# Nanobody mutations against Devosia adenylate kinase

The target was adenylate kinase from Devosia: MADAVRVLITGNGGSGKTWLGERLSRRLAVPLVRLDDLYWEGAYGGKERDKRVVFDEVVERATEGSWVMEGVYGWLLPAALPRASEFIFLDLPVEECLDNVRRRGNQGGGSEASFAALLAWVAEYPTRSNANSRQAHQQLWDGFEGTKYVLGNRGEIDEFAGLR

Starting nanobody (numbered sequentially, not by an antibody scheme): QVQLQESGGGLVQPGGSLRLSCAASGFTDDADEMSWVRQAPGEGREWVSSIISLFGITYYADSVKGRFTIARDNVKNTLYLLMDSLKSDDTAVYYCAREVSGRYITITSWGQGTQVTVSS

Predicted starting complex, target first:
């Protein structure tokens, strides 16, 4: 059987998940699945979908061929991890993540308050106590038994993407 | 809207065990993330463990991994923390928390805490 390519990417907001995911998707000629697009209905700031439904959809989607999948949701990553061939943790310093978010600005058309909330949320990544935290992502990464990588800065991400 | 009450703390010797309970009153969902967070004297809050029982997902801080077990009884609306092989460094007030998140917003309900003291 052909070996499926199933790359899962996680990390903080502003860590480069989407950038790396898009680049790998193009080079590997496989679809990119953004977990944000599955969990939220409509534009950013829209209504969250039922977590049970989304989890089941990701389980099913993870069995379909080859893919690149990226997201911050530690509660959702386990739906894909059993099928993943590679797991990449983008573990950038929080200040670099914040700089990246600020550089991109409020592109989604949301309120100024929602952009400020995004920055605060990104800042909390190393200290918050939930499934979308650095420690939760580290735990998932530590437990993964397939091919895995941790990339700690933009230079490492660029080099990784270049070698693929 | 959800009220959380911890119990089960106390004085225990190193190597001992305790089971903490957190009774929730009001509506909770087994897809909700529930957590234990502790605070030692003079220190900030330290995350200990989280569970989302619907998905069978548990997380542990490195400092407690292998010694603590988190569990949730959705029928009784009760969160548990079974603490084994306790060390003096585990001395803290332990808080139960329930999280509800919107996009880029985390709203946390906290209990009042229960004291755990590990001392010879």
């Amino acid at each position: 059987m052909a070996d499926a390519v199933r790359v899962l990417i996680t990390g903080n907001g502003g860590s480069g998940k989407t950038w790396l995911g898009e680049r790998l998707s193009r080079r590997l000629a496989v679809p990119l699945v953004r977990l944000d697009d599955l969990y939220w209905e409509g534009a950013y700031g829209g209504k969250e979908r039922d977590k049970r439904v989304v989890f089941d959809e990701v389980v099913e989607r993870a069995t379909e061929g080859s893919w690149v999948m990226e997201g911050v949701y530690g509660w959702l990553l386990p739906a894909a991890l059993p099928r993943a061939s590679e797991f990449i943790f983008l573990d950038l310093p929080v200040e670099e993540c914040l700089d990246n978010v600020r550089r991109r600005g409020n592109q989604g058309g949301g309120s100024e308050a929602s952009f400020a909330a995004l920055l605060a949320w990104v800042a909390e990544y190393p200290t918050r106590s939930n499934a979308n935290s650095r420690q939760a992502h580290q735990q998932l990464w530590d437990g993964f038994e397939g091919t895995k990588y941790v990339l700690g800065n933009r230079g490492e991400i660029d080099e990784f993407a270049g070698l693929r | 809207q959800v009220q959380l009450q911890e119990s089960g703390g106390g004085l225990v010797q190193p190597g001992g065990s305790l089971r903490l309970s957190c009774a929730a009153s009001g509506f909770t969902d087994d897809a909700d993330e529930m957590s234990w967070v502790r605070q030692a004297p003079g220190e900030g809050r330290e995350w200990v463990s989280s569970i989302i029982s619907l998905f069978g997902i548990t997380y542990y801080a490195d400092s407690v991994k292998g010694r603590f077990t988190i569990a949730r009884d959705n029928v009784k609306n009760t969160l548990y923390l079974l603490m084994d092989s306790l060390k003096s460094d585990d001395t803290a007030v332990y808080y139960c928390a329930r999280e509800v998140s919107g996009r880029y917003i985390t709203i946390t309900s906290w209990g009042q805490g229960t004291q755990v003291t590990v001392s010879s």

All structures and outcomes here were computed, so they are plausible predictions that no measurement has checked.

## 1. Candidate F55M

The predicted consequence of F55M, in CDR2, was preserved binding. The binder's Phe55 had rested against target Lys51, Arg52, Phe55 and Trp75, whereas methionine reached only the two aromatic residues. Hydrophobic contact with those rings may therefore have been what mattered most. The starting design was retained.

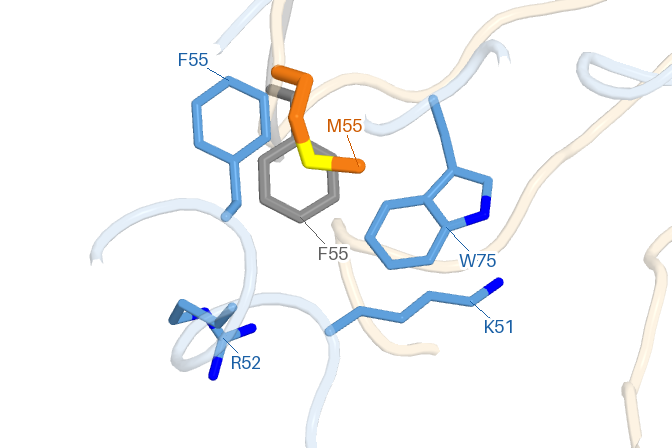
F55M, with the old side chain in gray, the new one in orange, and target Lys51, Arg52, Phe55 and Trp75 in blue. Only one of the repeated predictions is pictured each time, with dashes for its possible hydrogen bonds; the text goes by what most predictions agree on, which may be fewer bonds.

## 2. Candidate E33I with L54T

Next came E33I in CDR1 and L54T in CDR2, which together tended to worsen modelled binding. Binder Glu33 had lain against target Asn130 and Ala131, hydrogen bonding to the latter's backbone, while binder Leu54 had touched target Arg52. The mutant could not be placed reliably on the target. Isoleucine's side chain cannot hydrogen bond, but the loss could not be assigned to either mutation alone. Both were dropped.

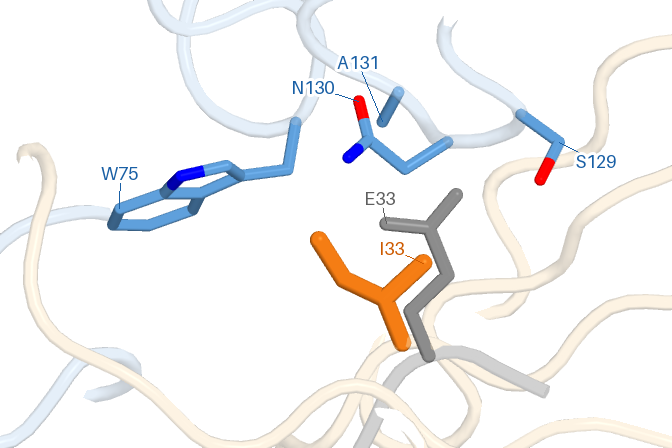
E33I beside target Trp75, Ser129, Asn130 and Ala131.

## 3. Candidate D29G

Per the model, D29G in CDR1 probably left recognition of the target intact. Glycine gave up a salt bridge to target Arg52 and found no lasting contact of its own. Binder Phe55 also lost touch with target Lys51 and Arg52, and binder Thr58 lost its backbone hydrogen bond to target Gln139. The salt bridge seemed dispensable, perhaps because binder Asp30 paired with the same arginine. The mutation was not carried forward.

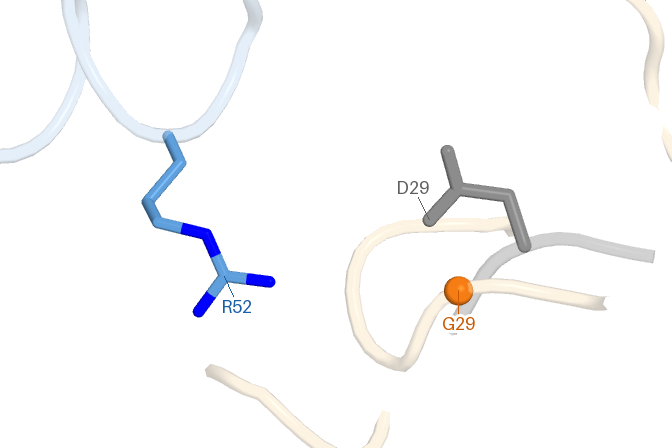
D29G beside target Arg52.

## 4. Candidate F55R with Y104V

The variant carrying F55R in CDR2 and Y104V in CDR3 behaved as a compromised binder in the prediction. Binder Phe55 had covered the patch around target Trp75, and binder Tyr104 had leaned on a target helix at Ala117, Leu118 and Trp121. No dependable arrangement emerged for the mutant. Adding charge at one largely hydrophobic patch or removing bulk from the other could have been responsible. Neither mutation was kept.

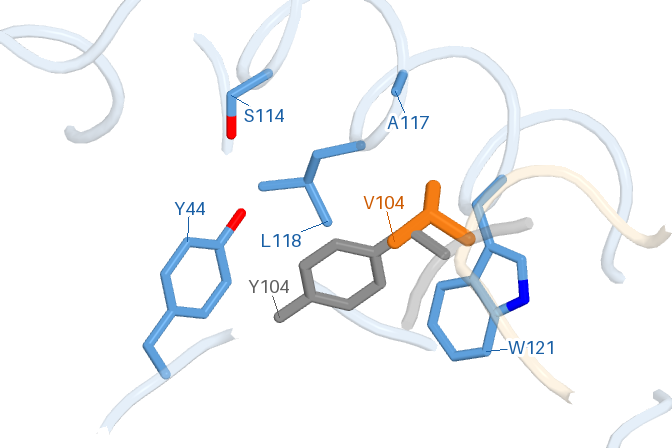
Y104V near target Tyr44, Ala117, Leu118 and Trp121.

## 5. Candidate S50Q with I52Y

With S50Q and I52Y, both in CDR2, the binder's computed hold on the target was essentially unchanged. Binder Ser50 had only grazed target Ser129, whereas glutamine hydrogen bonded to that residue's backbone and touched target Asn130. Tyrosine met target Trp75, as isoleucine had. The added contacts brought no evident benefit, and the starting design stayed.

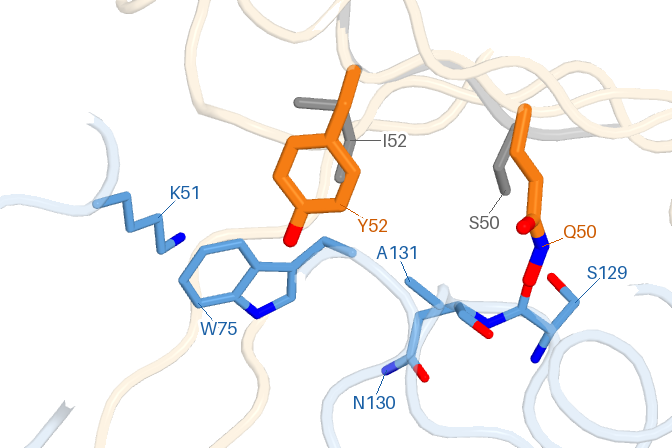
S50Q and I52Y among target Trp75, Ser129, Asn130 and Ala131.

## 6. Candidate L54R

The consequence of L54R, in CDR2, was greatly strengthened predicted binding. Like leucine, the new arginine lay against target Arg52, but it also brought two positive charges close together. Arginines can stack their flat guanidinium groups, and binder Asp29 and Asp30 might have offset the repulsion, though the contacts did not explain so large a gain. This became the best design so far.

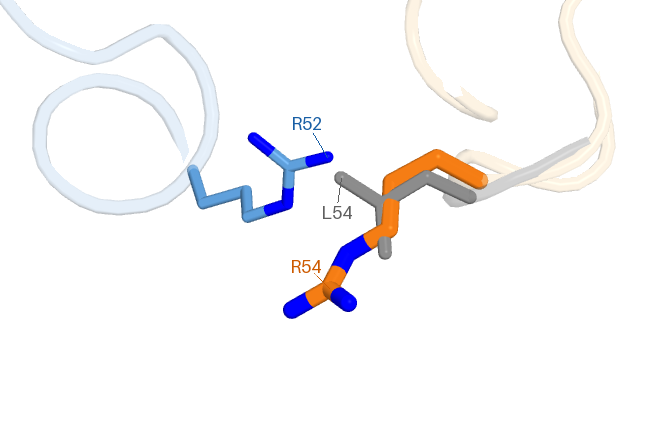
L54R beside target Arg52.

## 7. Candidate E33Y

Next was E33Y in CDR1, which sharply worsened modelled binding. It removed the glutamate that had touched target Asn130 and Ala131 and hydrogen bonded to the Ala131 backbone. The mutant's placement was too uncertain to reveal new contacts. A bulky ring was plausibly a poor substitute for a carboxylate against this target loop, and Glu33 was retained.

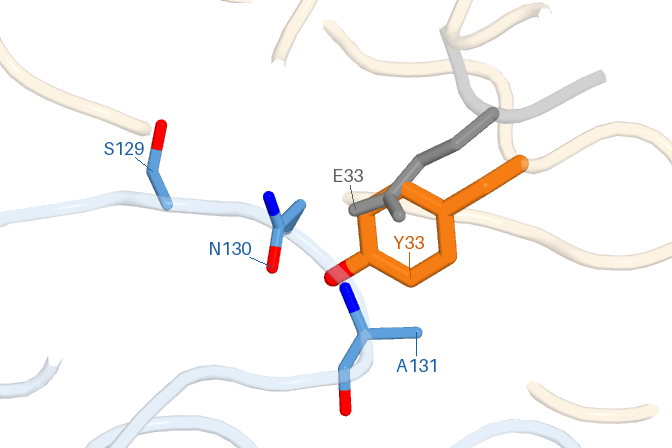
E33Y beside target Ser129, Asn130 and Ala131.

## 8. Candidate G102R with R103N

Per the model, G102R and R103N in CDR3 probably enhanced recognition of the target. Binder position 102 remained peripheral, brushing target Trp40 as glycine and target Glu48 as arginine. Binder Arg103 had rested on target Trp40 and Tyr44. Asparagine touched target Trp40 and Gly45, hydrogen bonded to the Gly45 backbone, and used its own backbone to bond with target Glu48.

Elsewhere, binder Tyr104 reached target Trp40, and binder Tyr59 traded a hydrogen bond to the backbone of target Gly74 for bonds to those of Asn130 and Ala131. This candidate alone could not separate the two mutations, and both joined L54R in the best design so far.

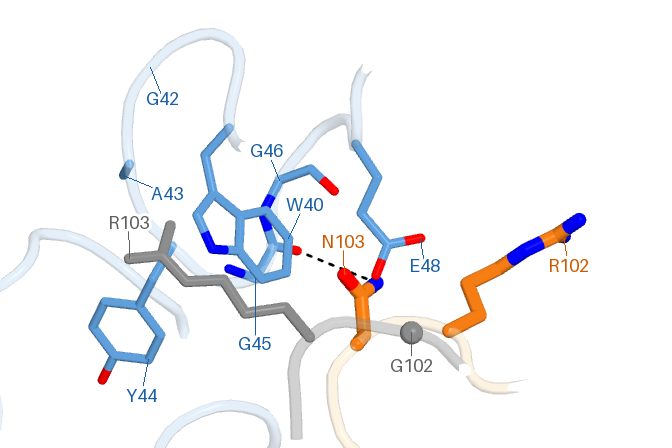
G102R and R103N near target Trp40, Tyr44, Gly45 and Glu48.

## 9. Candidate I52F with R54Y

The variant with I52F and R54Y, both in CDR2, behaved as a poorer binder in the model. Phenylalanine settled against target Trp75 and Ala131, which isoleucine had only skimmed, and tyrosine stayed on target Arg52 without the like-charge pairing. Binder Asp32 gained a salt bridge to target Lys51, while binder Tyr59 returned to its earlier hydrogen bond with target Gly74. These reasonable-looking contacts did not account for the decline, although losing the previously helpful Arg54 may have contributed. Both mutations were discarded.

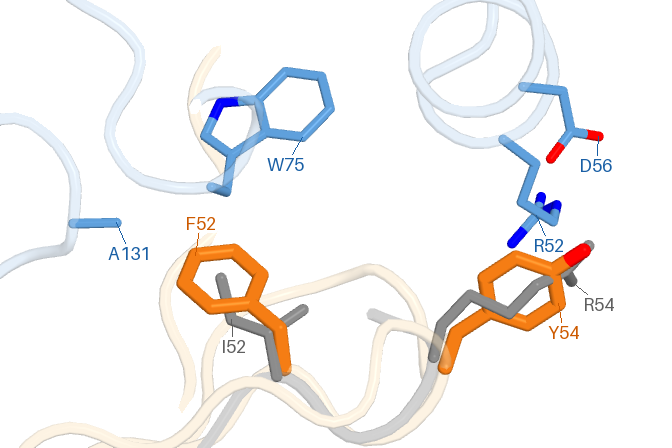
I52F and R54Y among target Arg52, Asp56, Trp75 and Ala131.

## 10. Candidate T106M

In the T106M variant, the binder's predicted hold on the target was about the same. This CDR3 threonine had scarcely reached target Asn130, whereas the longer methionine lay against target Trp121 and Arg128. Covering that extra surface apparently added little, and Thr106 stayed.

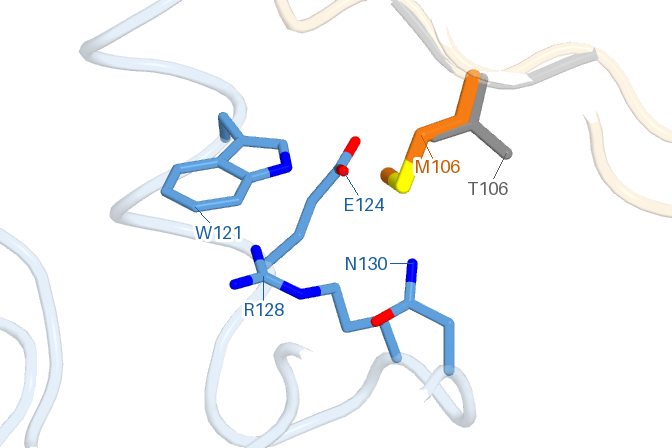
T106M near target Trp121, Arg128 and Asn130.

## 11. Candidate N103R

The computed consequence of N103R, which restored the original CDR3 residue, was weakened binding. Arginine kept asparagine's contacts with target Trp40, Gly45 and Glu48, including the hydrogen bonds, while binder Tyr104 lost contact with target Tyr44. So small a difference explained little, but the comparison showed that the model preferred asparagine next to binder Arg102. Asn103 was retained.

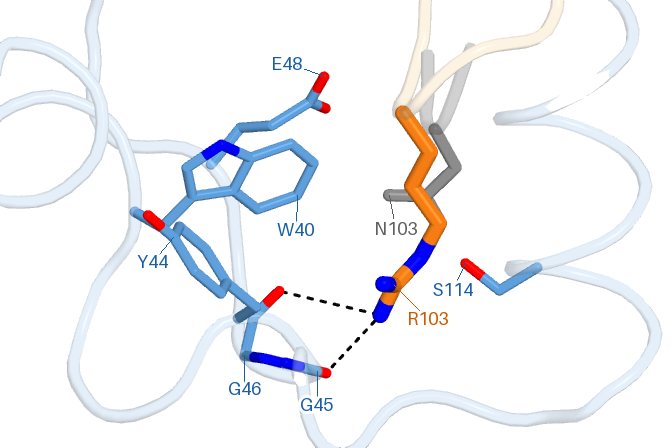
N103R near target Trp40, Tyr44, Gly45 and Glu48.

## 12. Candidate A31V

Then came A31V in CDR1, which tended to improve predicted binding. Alanine had made only glancing contact with target Lys51 and Arg52, while valine sat against both. Its additional methyl groups probably filled space along the hydrocarbon stems of these charged helix residues. Although binder Tyr59 lost its hydrogen bond to the backbone of target Asn130, A31V entered the best design so far.

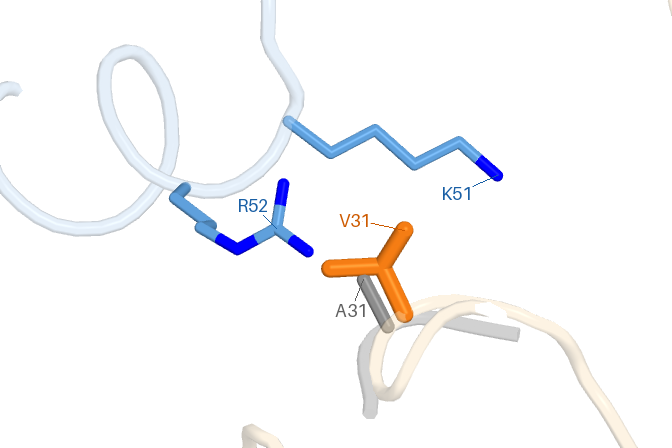
A31V beside target Lys51 and Arg52.

## 13. Candidate N103R on the Val31 background

Per the model, N103R probably impaired recognition of the target in this background too. Arginine preserved the contact with target Trp40 and the backbone hydrogen bond to target Glu48, and also touched target Gly45. Binder Glu99, however, no longer nestled against target Asn130. The smaller, neutral asparagine may simply have fitted this stretch of CDR3 better, and it stayed.

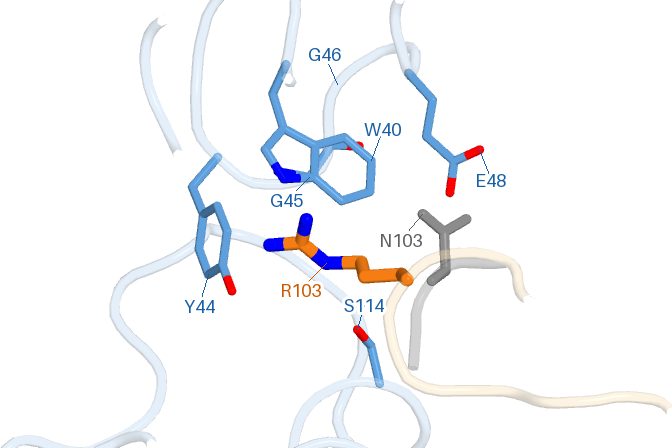
N103R with target Trp40, Gly45, Gly46 and Glu48.

## 14. Candidate E33Y on the Val31 background

Variant E33Y behaved as a severely compromised binder in the prediction. Tyrosine lay along target Ser129, Asn130 and Ala131, but hydrogen bonded to the backbone of Ser129, where glutamate had bonded to that of Ala131. Binder Asn103 also lost touch with target Trp40, and new contacts from binder Trp47, Ile52 and Tyr59 did not compensate. Glutamate's size, charge or particular hydrogen bond seemed to matter more than surface coverage. The mutation was rejected.

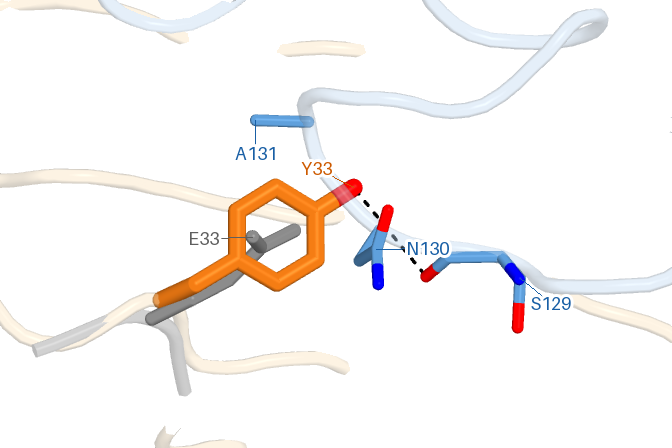
E33Y with target Ser129, Asn130 and Ala131.

## 15. Candidate R54N with Y104F

With R54N in CDR2 and Y104F in CDR3, the binder's modelled hold on the target was much weaker. Asparagine hardly reached target Arg52, and binder Asp30 lost its salt bridge to that residue. Phenylalanine kept tyrosine's helix contacts and added target Trp40, Tyr44 and Gly45, while binder Asn103 slipped off Trp40. A looser fit around target Arg52 was a plausible cause, but loss of the tyrosine hydroxyl could not be excluded. Neither mutation was kept.

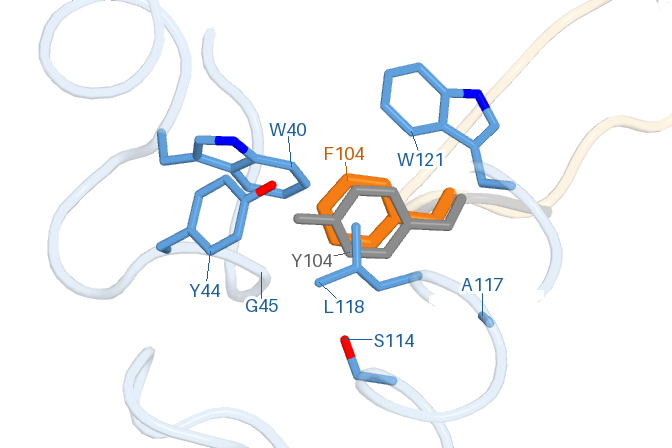
Y104F among target Trp40, Tyr44, Ala117, Leu118 and Trp121.

## 16. Candidate E99Q with N103R

The predicted consequence of E99Q and N103R, both in CDR3, was weakened binding. Binder Glu99 had touched and hydrogen bonded to target Asn130, whereas glutamine bonded to the backbone of target Ser129. Arginine gave up the bond to target Glu48 but formed a salt bridge with target Asp36 and hydrogen bonds to the backbones of target Gly42, Gly45 and Gly46. These additions did not explain the decline. Because N103R alone had already been unfavorable, the effect of E99Q remained unresolved. Both were dropped.

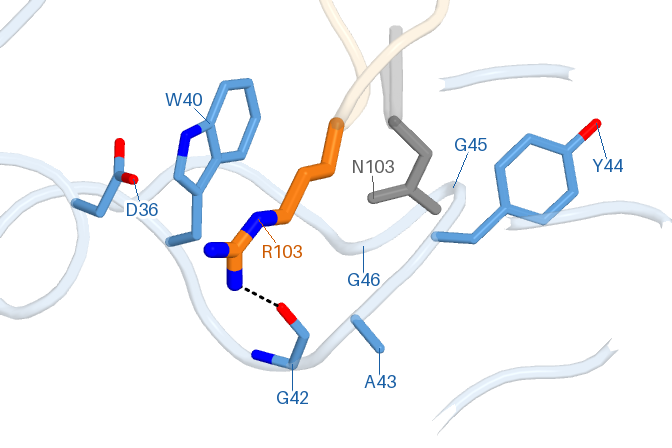
N103R near target Asp36, Trp40, Gly42, Gly45 and Gly46.

## 17. Candidate V31Q

Next came V31Q in CDR1, which greatly worsened computed binding. Where valine had fitted against target Lys51 and Arg52, glutamine made only faint contact with them and with target Asp50. A compact hydrophobic group evidently suited this spot better than a longer, polar one. Val31 was retained.

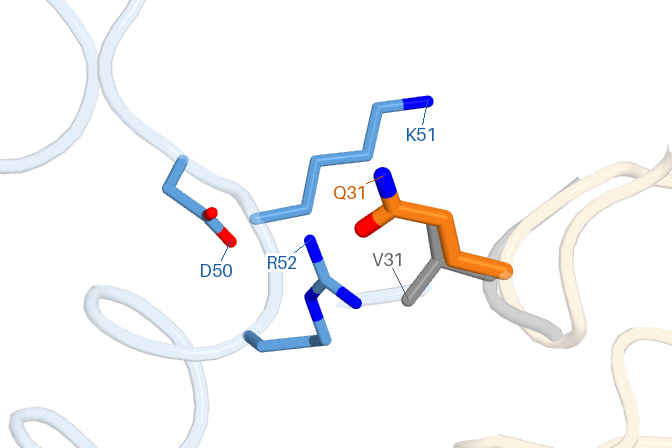
V31Q beside target Asp50, Lys51 and Arg52.

## The resulting design and what the target favored

The best design overall was candidate 12, which carried A31V, L54R, G102R and R103N. Its interface was modelled with confidence, and it was predicted to bind far better than the starting nanobody.

Final sequence: QVQLQESGGGLVQPGGSLRLSCAASGFTDDVDEMSWVRQAPGEGREWVSSIISRFGITYYADSVKGRFTIARDNVKNTLYLLMDSLKSDDTAVYYCAREVSRNYITITSWGQGTQVTVSS

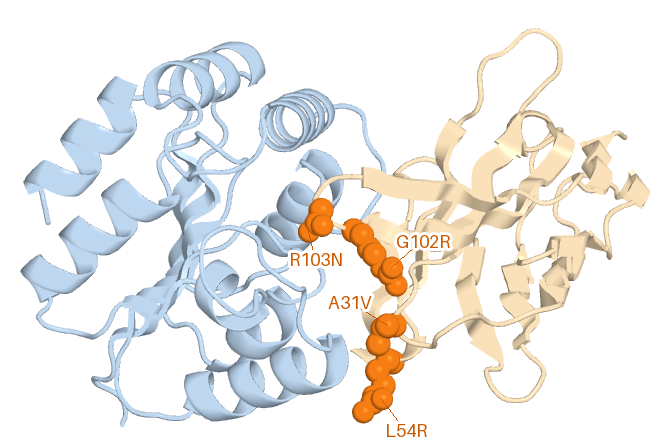
The whole final complex, with the target in pale blue, the binder in pale orange and the side chains changed by A31V, L54R, G102R and R103N as orange spheres.

Against the target helix bearing Lys51 and Arg52, the predictions favored a compact hydrophobic valine at binder position 31 and arginine at 54, despite the like charge. Binder Asp29 and Asp30 supplied salt bridges, although Asp29 was dispensable in the starting design. Beside target Phe55 and Trp75, either phenylalanine or methionine served at binder position 55.

The target loop around Asn130 and Ala131 favored glutamate at binder position 33, with binder Glu99 providing another hydrogen bond. Near target Trp40 and Glu48, the model preferred asparagine at binder position 103, alongside Arg102. Binder Tyr104 covered target Ala117, Leu118 and Trp121, and binder Trp47, Tyr59 and Tyr60 met the region around target Gln135 and Gln139, though none of these aromatic residues was tested alone.

The predictions argued against tyrosine at binder position 33, glutamine at 31, and arginine at 103 beside Arg102. Every paired change that replaced Glu33, Arg54 or Tyr104 also fared worse. Extra contacts alone were a poor guide, since several candidates gained them while predicted binding stayed level or fell.